The starting design was an antibody Fv that sat with loops from both chains against a largely β-stranded face of a LytTR family transcriptional regulator DNA-binding domain-containing protein from Ferruginibacter. All structures and binding effects here were computed, not measured, and could be mistaken.

Target (possibly one domain of the protein): MQTISLNKTAIGLQHLAKNVSALFSAGLPVIRFEEKKEKYFWARPEQICFVVSADHYVKALISYGKQKKWMSRHCTIKDLLGILPGGDFIRLNKFYLLNRSHFAGINEADKILFIDDNFPVPVPHCISKYMLDAVKK

Starting Fv: VH: QVQLQQSGAELVRPGTSVKVSCKASGYTFTNIYIQWIKQRPGQGLEWIGVIKLYDGDTDYNANFKGKATLTADKSSSIVYMQLSSLTSDDSAVYFCARGDFLEDNIGKYWGQGTTLTVSS VL: DVVMTQTPLSLPVSLGDQASISCSSSQSVEERSPFTSLHWYLQKPGQSPKLLIYKISNRASGVPDRFSGSGSGTYFTLKISRVEAEDLGVYFCSQSDLSSLTFGGGTKLEIK

Modelled complex:
């Protein structure tokens, strides 16, 4: 009786501690974005879908449950690349950073890039054929 | 290309309500904000509020809370502004303007304006 | 919250003159938020406002290079190097943040 109850409690606490420890051990950053005035969101790298450079700051498309929202951060794409894990983030040009795990296609004629389930992102700045081919592979 | 078309002039009585529309057009609406601006005759521009077309999120100038209500019909790309409890101070030209979130919400394209006259 | 003050209220000029219009903010643009910026509009009689300058110094599409914007902190300037008849009207500065706008009171550019 007591053994079963204690084991369930201990397993639950170990599971929670293990999940928190795994996050810290992995060293994955949690990056703060401003959703709107005085409202912040701490994004994991896999939640960052697409980034647009805007002078001295970036606008990032953040996956938020089943929704996507544009948020802002006062940094450059270069600054972001310095803290993001490698492998999934591809700088398409000086204006755009793509998380390739969210890439769903592009309409070059209309200058629209698609994220996940056909979420459209305007890409008026030219993306080279070389970079488009690299993303599609 | 991008076109904002507003509903026509309104002549209404004090104490009533009116609903002004602004139809946006274009290919992509996920980053589009619609601003509303008031201009009384011979006076400057006064910001009323903003609505995001894709999710209906709003912000208002404190002076217009309770006066103006912004809504959007995403399927038709029409934004509405309802003005309530009308008085002669509400007589003005009302503009909608299209902002792009990716360009700092700057109101790049403006509608033609809607003249509202509140008269007894 | 933020008060935008334009000077002068009226600016009489002769065609071909250089014109300078000022806009001051009650709070520094940088101190409010890194996402705050300043813009300039021209409204001709009977027309909607038209964007001229965005983010302090960038000319909007189709705006002639005789228009320039500058400034930082609390003080901003729009300059017209050679005024033409099509430049006459009321100029507004505007401050934006993530979701809102504030307008200056306007400066009327008119012929002497």
């Amino acid at each position: 009786m007591q053994t079963i109850s204690l084991n369930k409690t201990a397993i639950g606490l170990q599971h929670l501690a293990k999940n928190v420890s795994a996050l810290f051990s992995a060293g994955l950053p949690v990056i703060r974005f401003e959703e709107k005035k005085e409202k912040y969101f701490w994004a994991r790298p896999e939640q960052i879908c697409f980034v647009v450079s805007a002078d001295h700051y970036v606008k990032a498309l953040i996956s938020y449950g089943k929704q996507k929202k544009w948020m802002s951060r006062h940094c450059t794409i270069k600054d972001l690349l310095g803290i993001l894990p490698g492998g999934d983030f591809i700088r398409l040009n000086k204006f755009y950073l793509l998380n390739r795990s969210h890439f769903a296609g592009i309409n070059e004629a209309d200058k629209i890039l698609f994220i996940d389930d056909n979420f459209p992102v305007p890409v008026p700045h030219c993306i080279s054929k070389y970079m488009l081919d690299a993303v599609k592979k | 290309q991008v076109q904002l078309q507003q509903s026509g002039a309104e002549l209404v009585r004090p104490g009533t309500s009116v609903k002004v529309s602004c139809k946006a057009s274009g290919y992509t609406f996920t980053n589009i904000y619609i601003q509303w601006i008031k201009q009384r005759p011979g006076q400057g521009l006064e910001w009323i509020g903003v609505i995001k077309l894709y999710d209906g999120d709003t912000d208002y100038n404190a002076n217009f809370k309770g006066k103006a209500t912004l809504t959007a019909d995403k399927s038709s790309s029409i934004v509405y502004m309802q003005l309530s409890s009308l008085t002669s101070d509400d007589s003005a030209v009302y503009f909608c303007a299209r902002g792009d979130f990716l360009e700092d919400n700057i109101g790049k394209y403006w509608g033609q304006g809607t003249t509202l006259t509140v008269s007894s | 919250d933020v008060v935008m003050t334009q000077t002068p209220l009226s600016l009489p000029v002769s065609l071909g003159d250089q014109a300078s219009i000022s806009c001051s903010s009650s709070q520094s643009v940088e101190e409010r938020s890194p996402f705050t910026s300043l813009h300039w509009y021209l409204q001709k009689p009977g027309q909607s406002p038209k964007l001229l300058i965005y983010k302090i110094s960038n000319r909007a599409s189709g705006v002639p290079d005789r228009f320039s914007g500058s400034g930082s902190g609390t003080y901003f300037t729009l300059k017209i190097s050679r005024v033409e008849a099509e430049d006459l009207g009321v100029y507004f500065c505007s401050q934006s943040d993530l979701s809102s706008l504030t307008f200056g009171g306007g400066t009327k550019l008119e012929i002497k």

Numbering runs sequentially along each chain, and binder residues are marked heavy or light. CDR-H3 lay over target V52, K59 and W70, with CDR-H1 near P120 and P122. Light F35 rested against target E34, Y57, S72 and R73, while CDR-L3 reached K36. Each design was built on the template, meaning the best one so far.

The first edit was heavy D104→S, replacing a CDR-H3 aspartate that hydrogen-bonded to target Y57 and formed a salt bridge with K59. The complex was predicted to be less stable. No reliable pose emerged, plausibly because a short, neutral serine could not pair with the lysine.

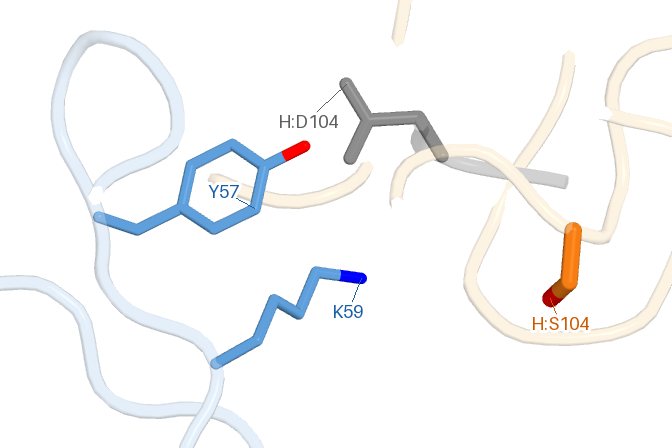
Heavy D104→S near target Y57 and K59, with the old side chain gray, the new one orange and target residues blue. In every panel, a dashed line is a polar contact in that particular model; the text follows the consensus of the predictions, so the two can differ.

Heavy D55→E came with heavy L102→N. The aspartate had no consistent contact, while the leucine packed against target V52, K59, W70 and P122. Predicted engagement faded, and the pose was uncertain. A polar amide would suit that greasy patch poorly, though the two edits were not separated.

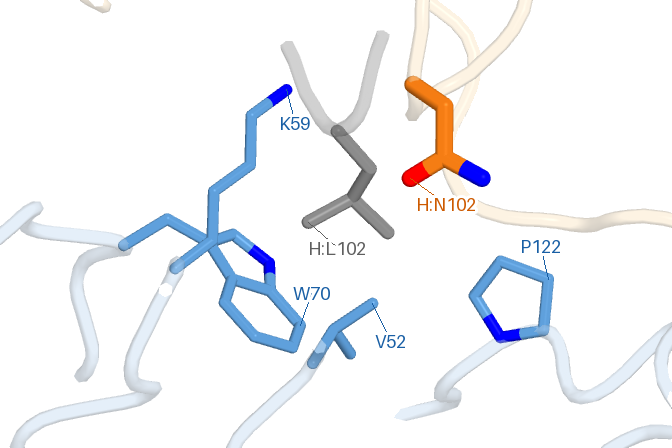
Heavy L102→N among target V52, K59, W70 and P122.

Heavy L102→N was also paired with heavy Y54→F, at a CDR-H2 position without a steady contact. On the template, this produced a predicted loss in binding, again with no dependable pose. The shared asparagine was the natural suspect, although it was never tested alone. The starting design remained the template.

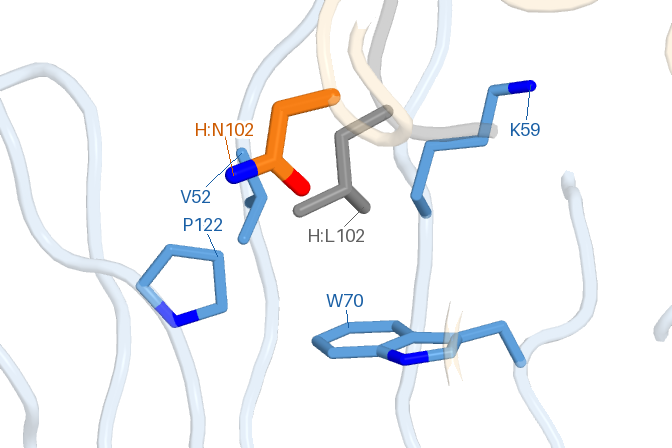
Heavy L102→N beside target V52, K59, W70 and P122.

Next, heavy D55→M changed that unengaged CDR-H2 residue, and heavy D104→G removed the partner of target Y57 and K59. The modelled complex was less stable and could not be placed with confidence. As with serine, losing the heavy D104 carboxylate offered an explanation, but methionine may have contributed.

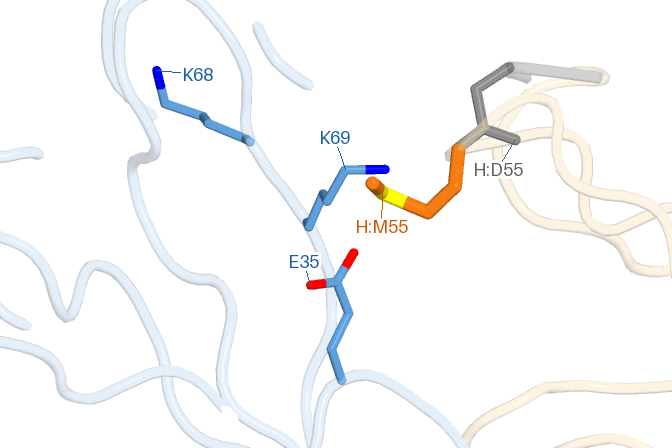
Heavy D55→M near target E35, K68 and K69.

Light S99→D put an acid in CDR-L3, where serine had made no regular contact. Predicted engagement intensified, and this became the template. The aspartate only grazed target K36, and heavy F29 gained packing against I112. Attraction to the neighboring lysines K36 and K37 may have helped more than that light touch suggested.

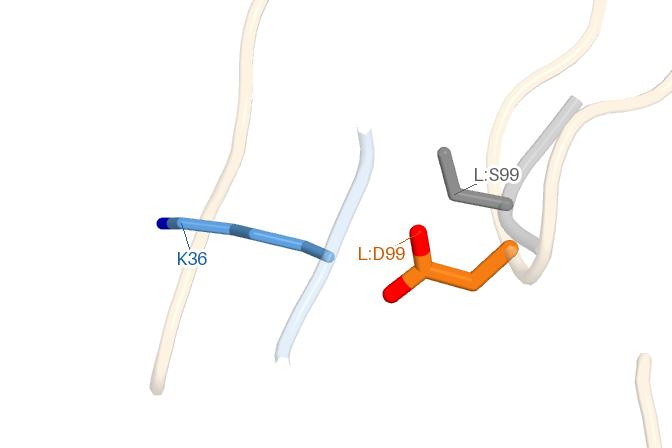
Light S99→D beside target K36.

Light L101→V shortened another CDR-L3 residue with no steady hold on the target. The edit produced a computed loss in binding and was set aside. Valine made no steady contact either. Around target K36, heavy D59 gained a salt bridge and light D99 gained packing, while light L98 lost its contact. These shifts did not clearly explain the result.

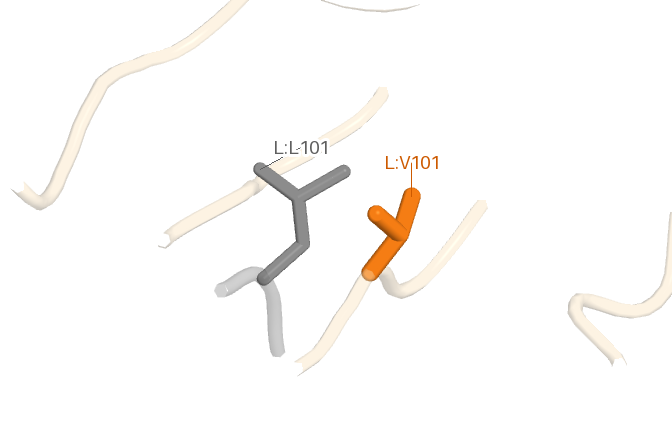
Light L101→V, with no target residue close enough to draw.

Heavy N31→H and heavy D55→K followed. The asparagine had packed on target P122, and the aspartate now brushed K68 and K69. The complex was predicted to be far less stable, with no trustworthy pose. A lysine facing two lysines would invite repulsion, and the larger histidine may have crowded the proline.

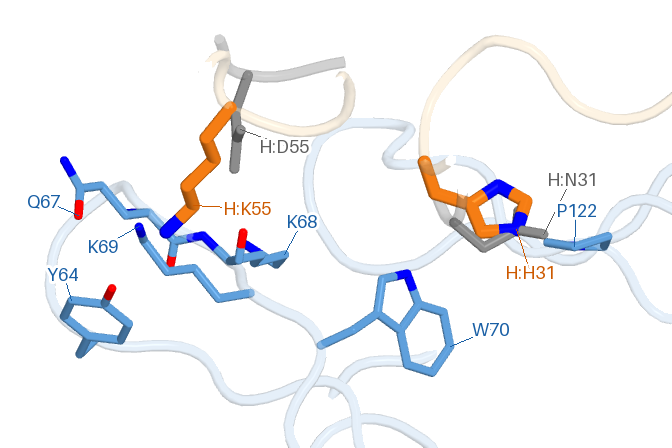
Heavy N31→H and D55→K near target K68, K69, W70 and P122.

In CDR-L1, light E30→Y and light T36→S replaced two residues that lacked consistent contacts. Modelled engagement strengthened, and both edits entered the template. The tyrosine packed against target H56, the serine stayed unengaged, and light D97 gained a salt bridge to K37. The new ring contact was a plausible cause, though neither edit was isolated.

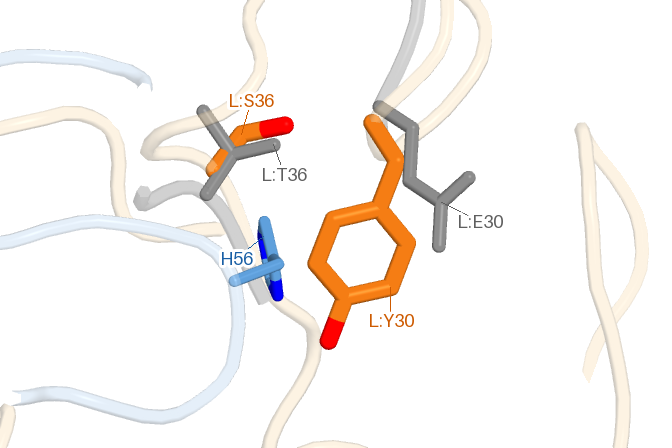
Light E30→Y and T36→S, with target H56.

Light L98→D and light D99→E came together. The leucine had packed against target E34, K36 and K37, while the aspartate skimmed K36. The pair produced a large predicted loss in binding and left the pose unresolved. Extra acid near lysines might look attractive, but here it probably sacrificed packing along their hydrocarbon stems and put a negative charge beside target E34.

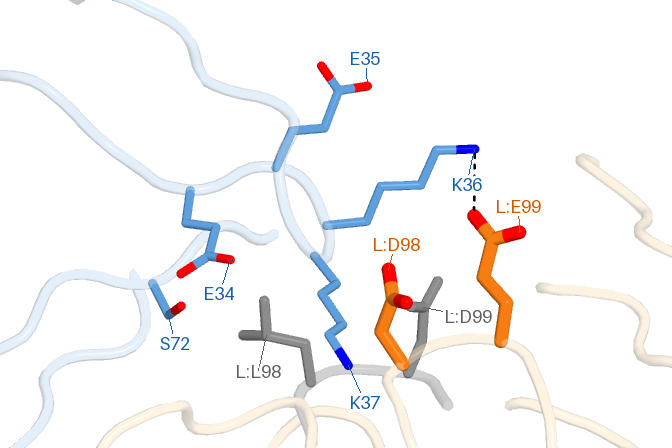
Light L98→D and D99→E near target E34, K36 and K37.

Heavy F101→L was combined with light P34→T. The phenylalanine had packed on target K59, W70 and M71, with a backbone hydrogen bond to K59. The proline had lain against H74, its backbone bonding to H56. The computed complex was much less stable, without a convincing pose. Losing either the broad aromatic face or proline's restraint on the loop could have been responsible.

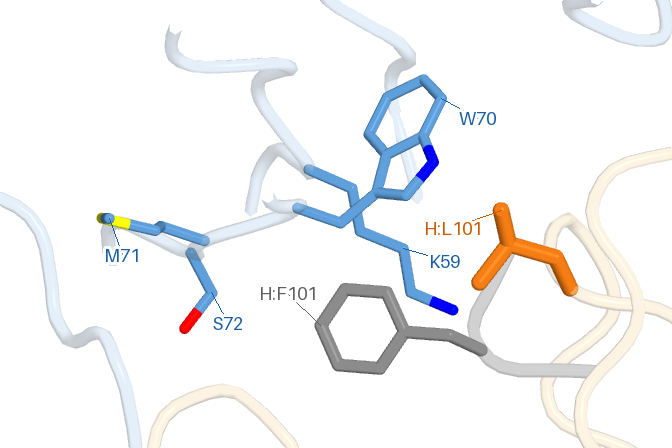
Heavy F101→L near target K59, W70, M71 and S72.

Another design carried heavy T30→V and heavy L102→F. The threonine had hydrogen-bonded to target W70 and touched F119, while the leucine still occupied the V52, K59, W70 and P122 patch. Predicted engagement fell sharply, and no pose was secure. Phenylalanine may have been too bulky for the patch, although valine, which keeps threonine's branching without its hydroxyl, could not be cleared.

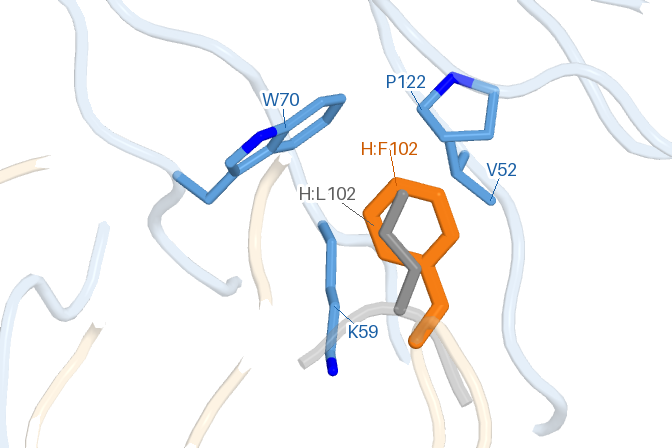
Heavy L102→F among target V52, K59, W70 and P122.

Heavy F29→R and light Y30→G replaced two rings, the first packed against target I112, P120 and P122, the second against H56. They produced a steep loss in predicted binding, with no settled pose. A charge on a nonpolar patch and a missing side chain at H56 were both plausible costs, and the template stayed as it was.

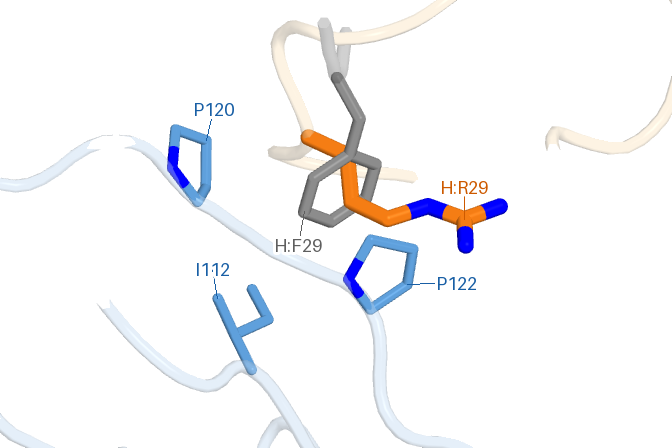
Heavy F29→R near target I112, P120 and P122.

Heavy T30→A trimmed the residue contacting target W70 and F119, alongside a return of light L101→V, away from direct contact. The complex was predicted to be far more stable, and both edits were kept. Alanine packed on target P120, and heavy N31 now hydrogen-bonded to W70 and the P120 backbone. The valine remained unengaged. This outcome came despite heavy F101 losing its K59 and M71 contacts and heavy K52 approaching the like-charged K36.

Perhaps the smaller residue let CDR-H1 settle differently. The valine's earlier loss pointed toward alanine as the helpful edit, but the template had changed since, and the two may have worked together.

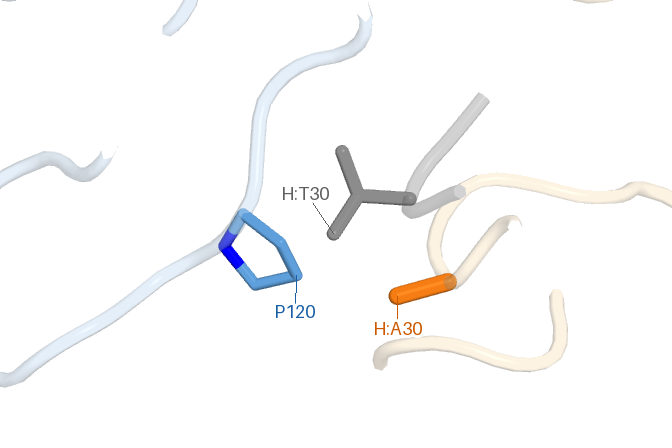
Heavy T30→A against target P120.

Light D99→S restored the original serine where aspartate now packed on target K36 and K37 and hydrogen-bonded to the K37 backbone. Predicted engagement weakened, so the aspartate stayed. Serine kept the hydrogen bond but lost the packing, and heavy F101 slipped off target V52. Both comparisons at this position suggested that an acid suited the lysine pair.

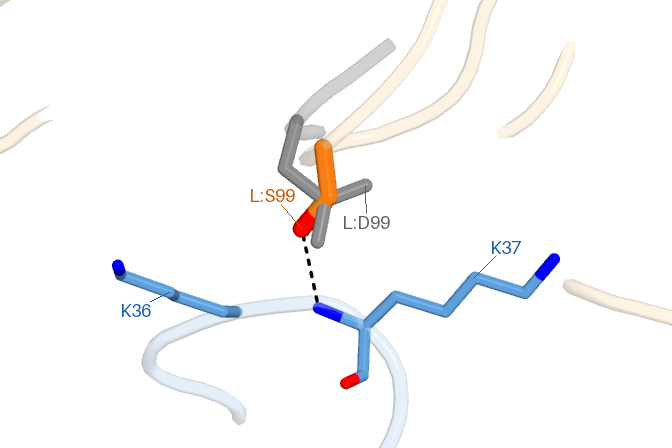
Light D99→S beside target K36 and K37.

The best design overall carried heavy T30→A with light E30→Y, T36→S, S99→D and L101→V. It was predicted to bind far better than the start, with a confidently modelled interface.

Final Fv: VH: QVQLQQSGAELVRPGTSVKVSCKASGYTFANIYIQWIKQRPGQGLEWIGVIKLYDGDTDYNANFKGKATLTADKSSSIVYMQLSSLTSDDSAVYFCARGDFLEDNIGKYWGQGTTLTVSS VL: DVVMTQTPLSLPVSLGDQASISCSSSQSVYERSPFSSLHWYLQKPGQSPKLLIYKISNRASGVPDRFSGSGSGTYFTLKISRVEAEDLGVYFCSQSDLDSVTFGGGTKLEIK

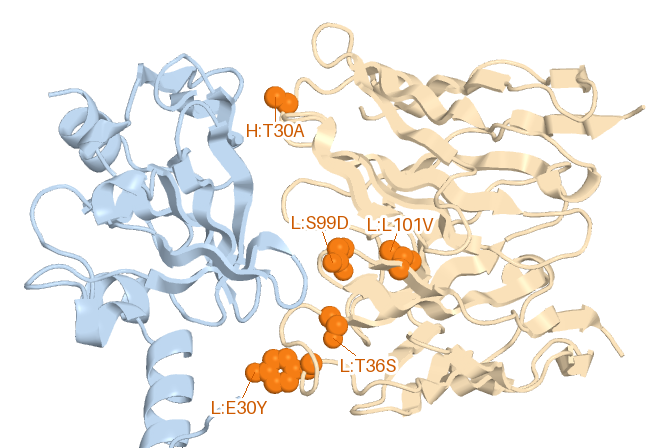
The final complex, with the target pale blue, the binder pale orange and side chains differing from the start as orange spheres.

For this target, the predictions favored a hydrophobic center flanked by well-placed acids. Heavy F101 and L102 covered target V52, W70 and P122, with heavy Y54 also against W70. Heavy D104 paired with target K59, heavy D55 and D57 with K69, and heavy D57 and D59 with K36, while light D99 lay against K36 and K37. Small heavy A30 sat at target P120 beside hydrogen-bonding heavy N31, and the rings of light Y30, P34 and F35 covered the region around H56, Y57 and H74.

The clearest things to avoid were swapping the acid at heavy 104 or light 99 for serine. On the weaker evidence of paired edits, the predictions also disfavored a polar or bulkier residue at heavy 102, a positive charge at heavy 55, and removing the interface rings or trading light L98's packing for charge.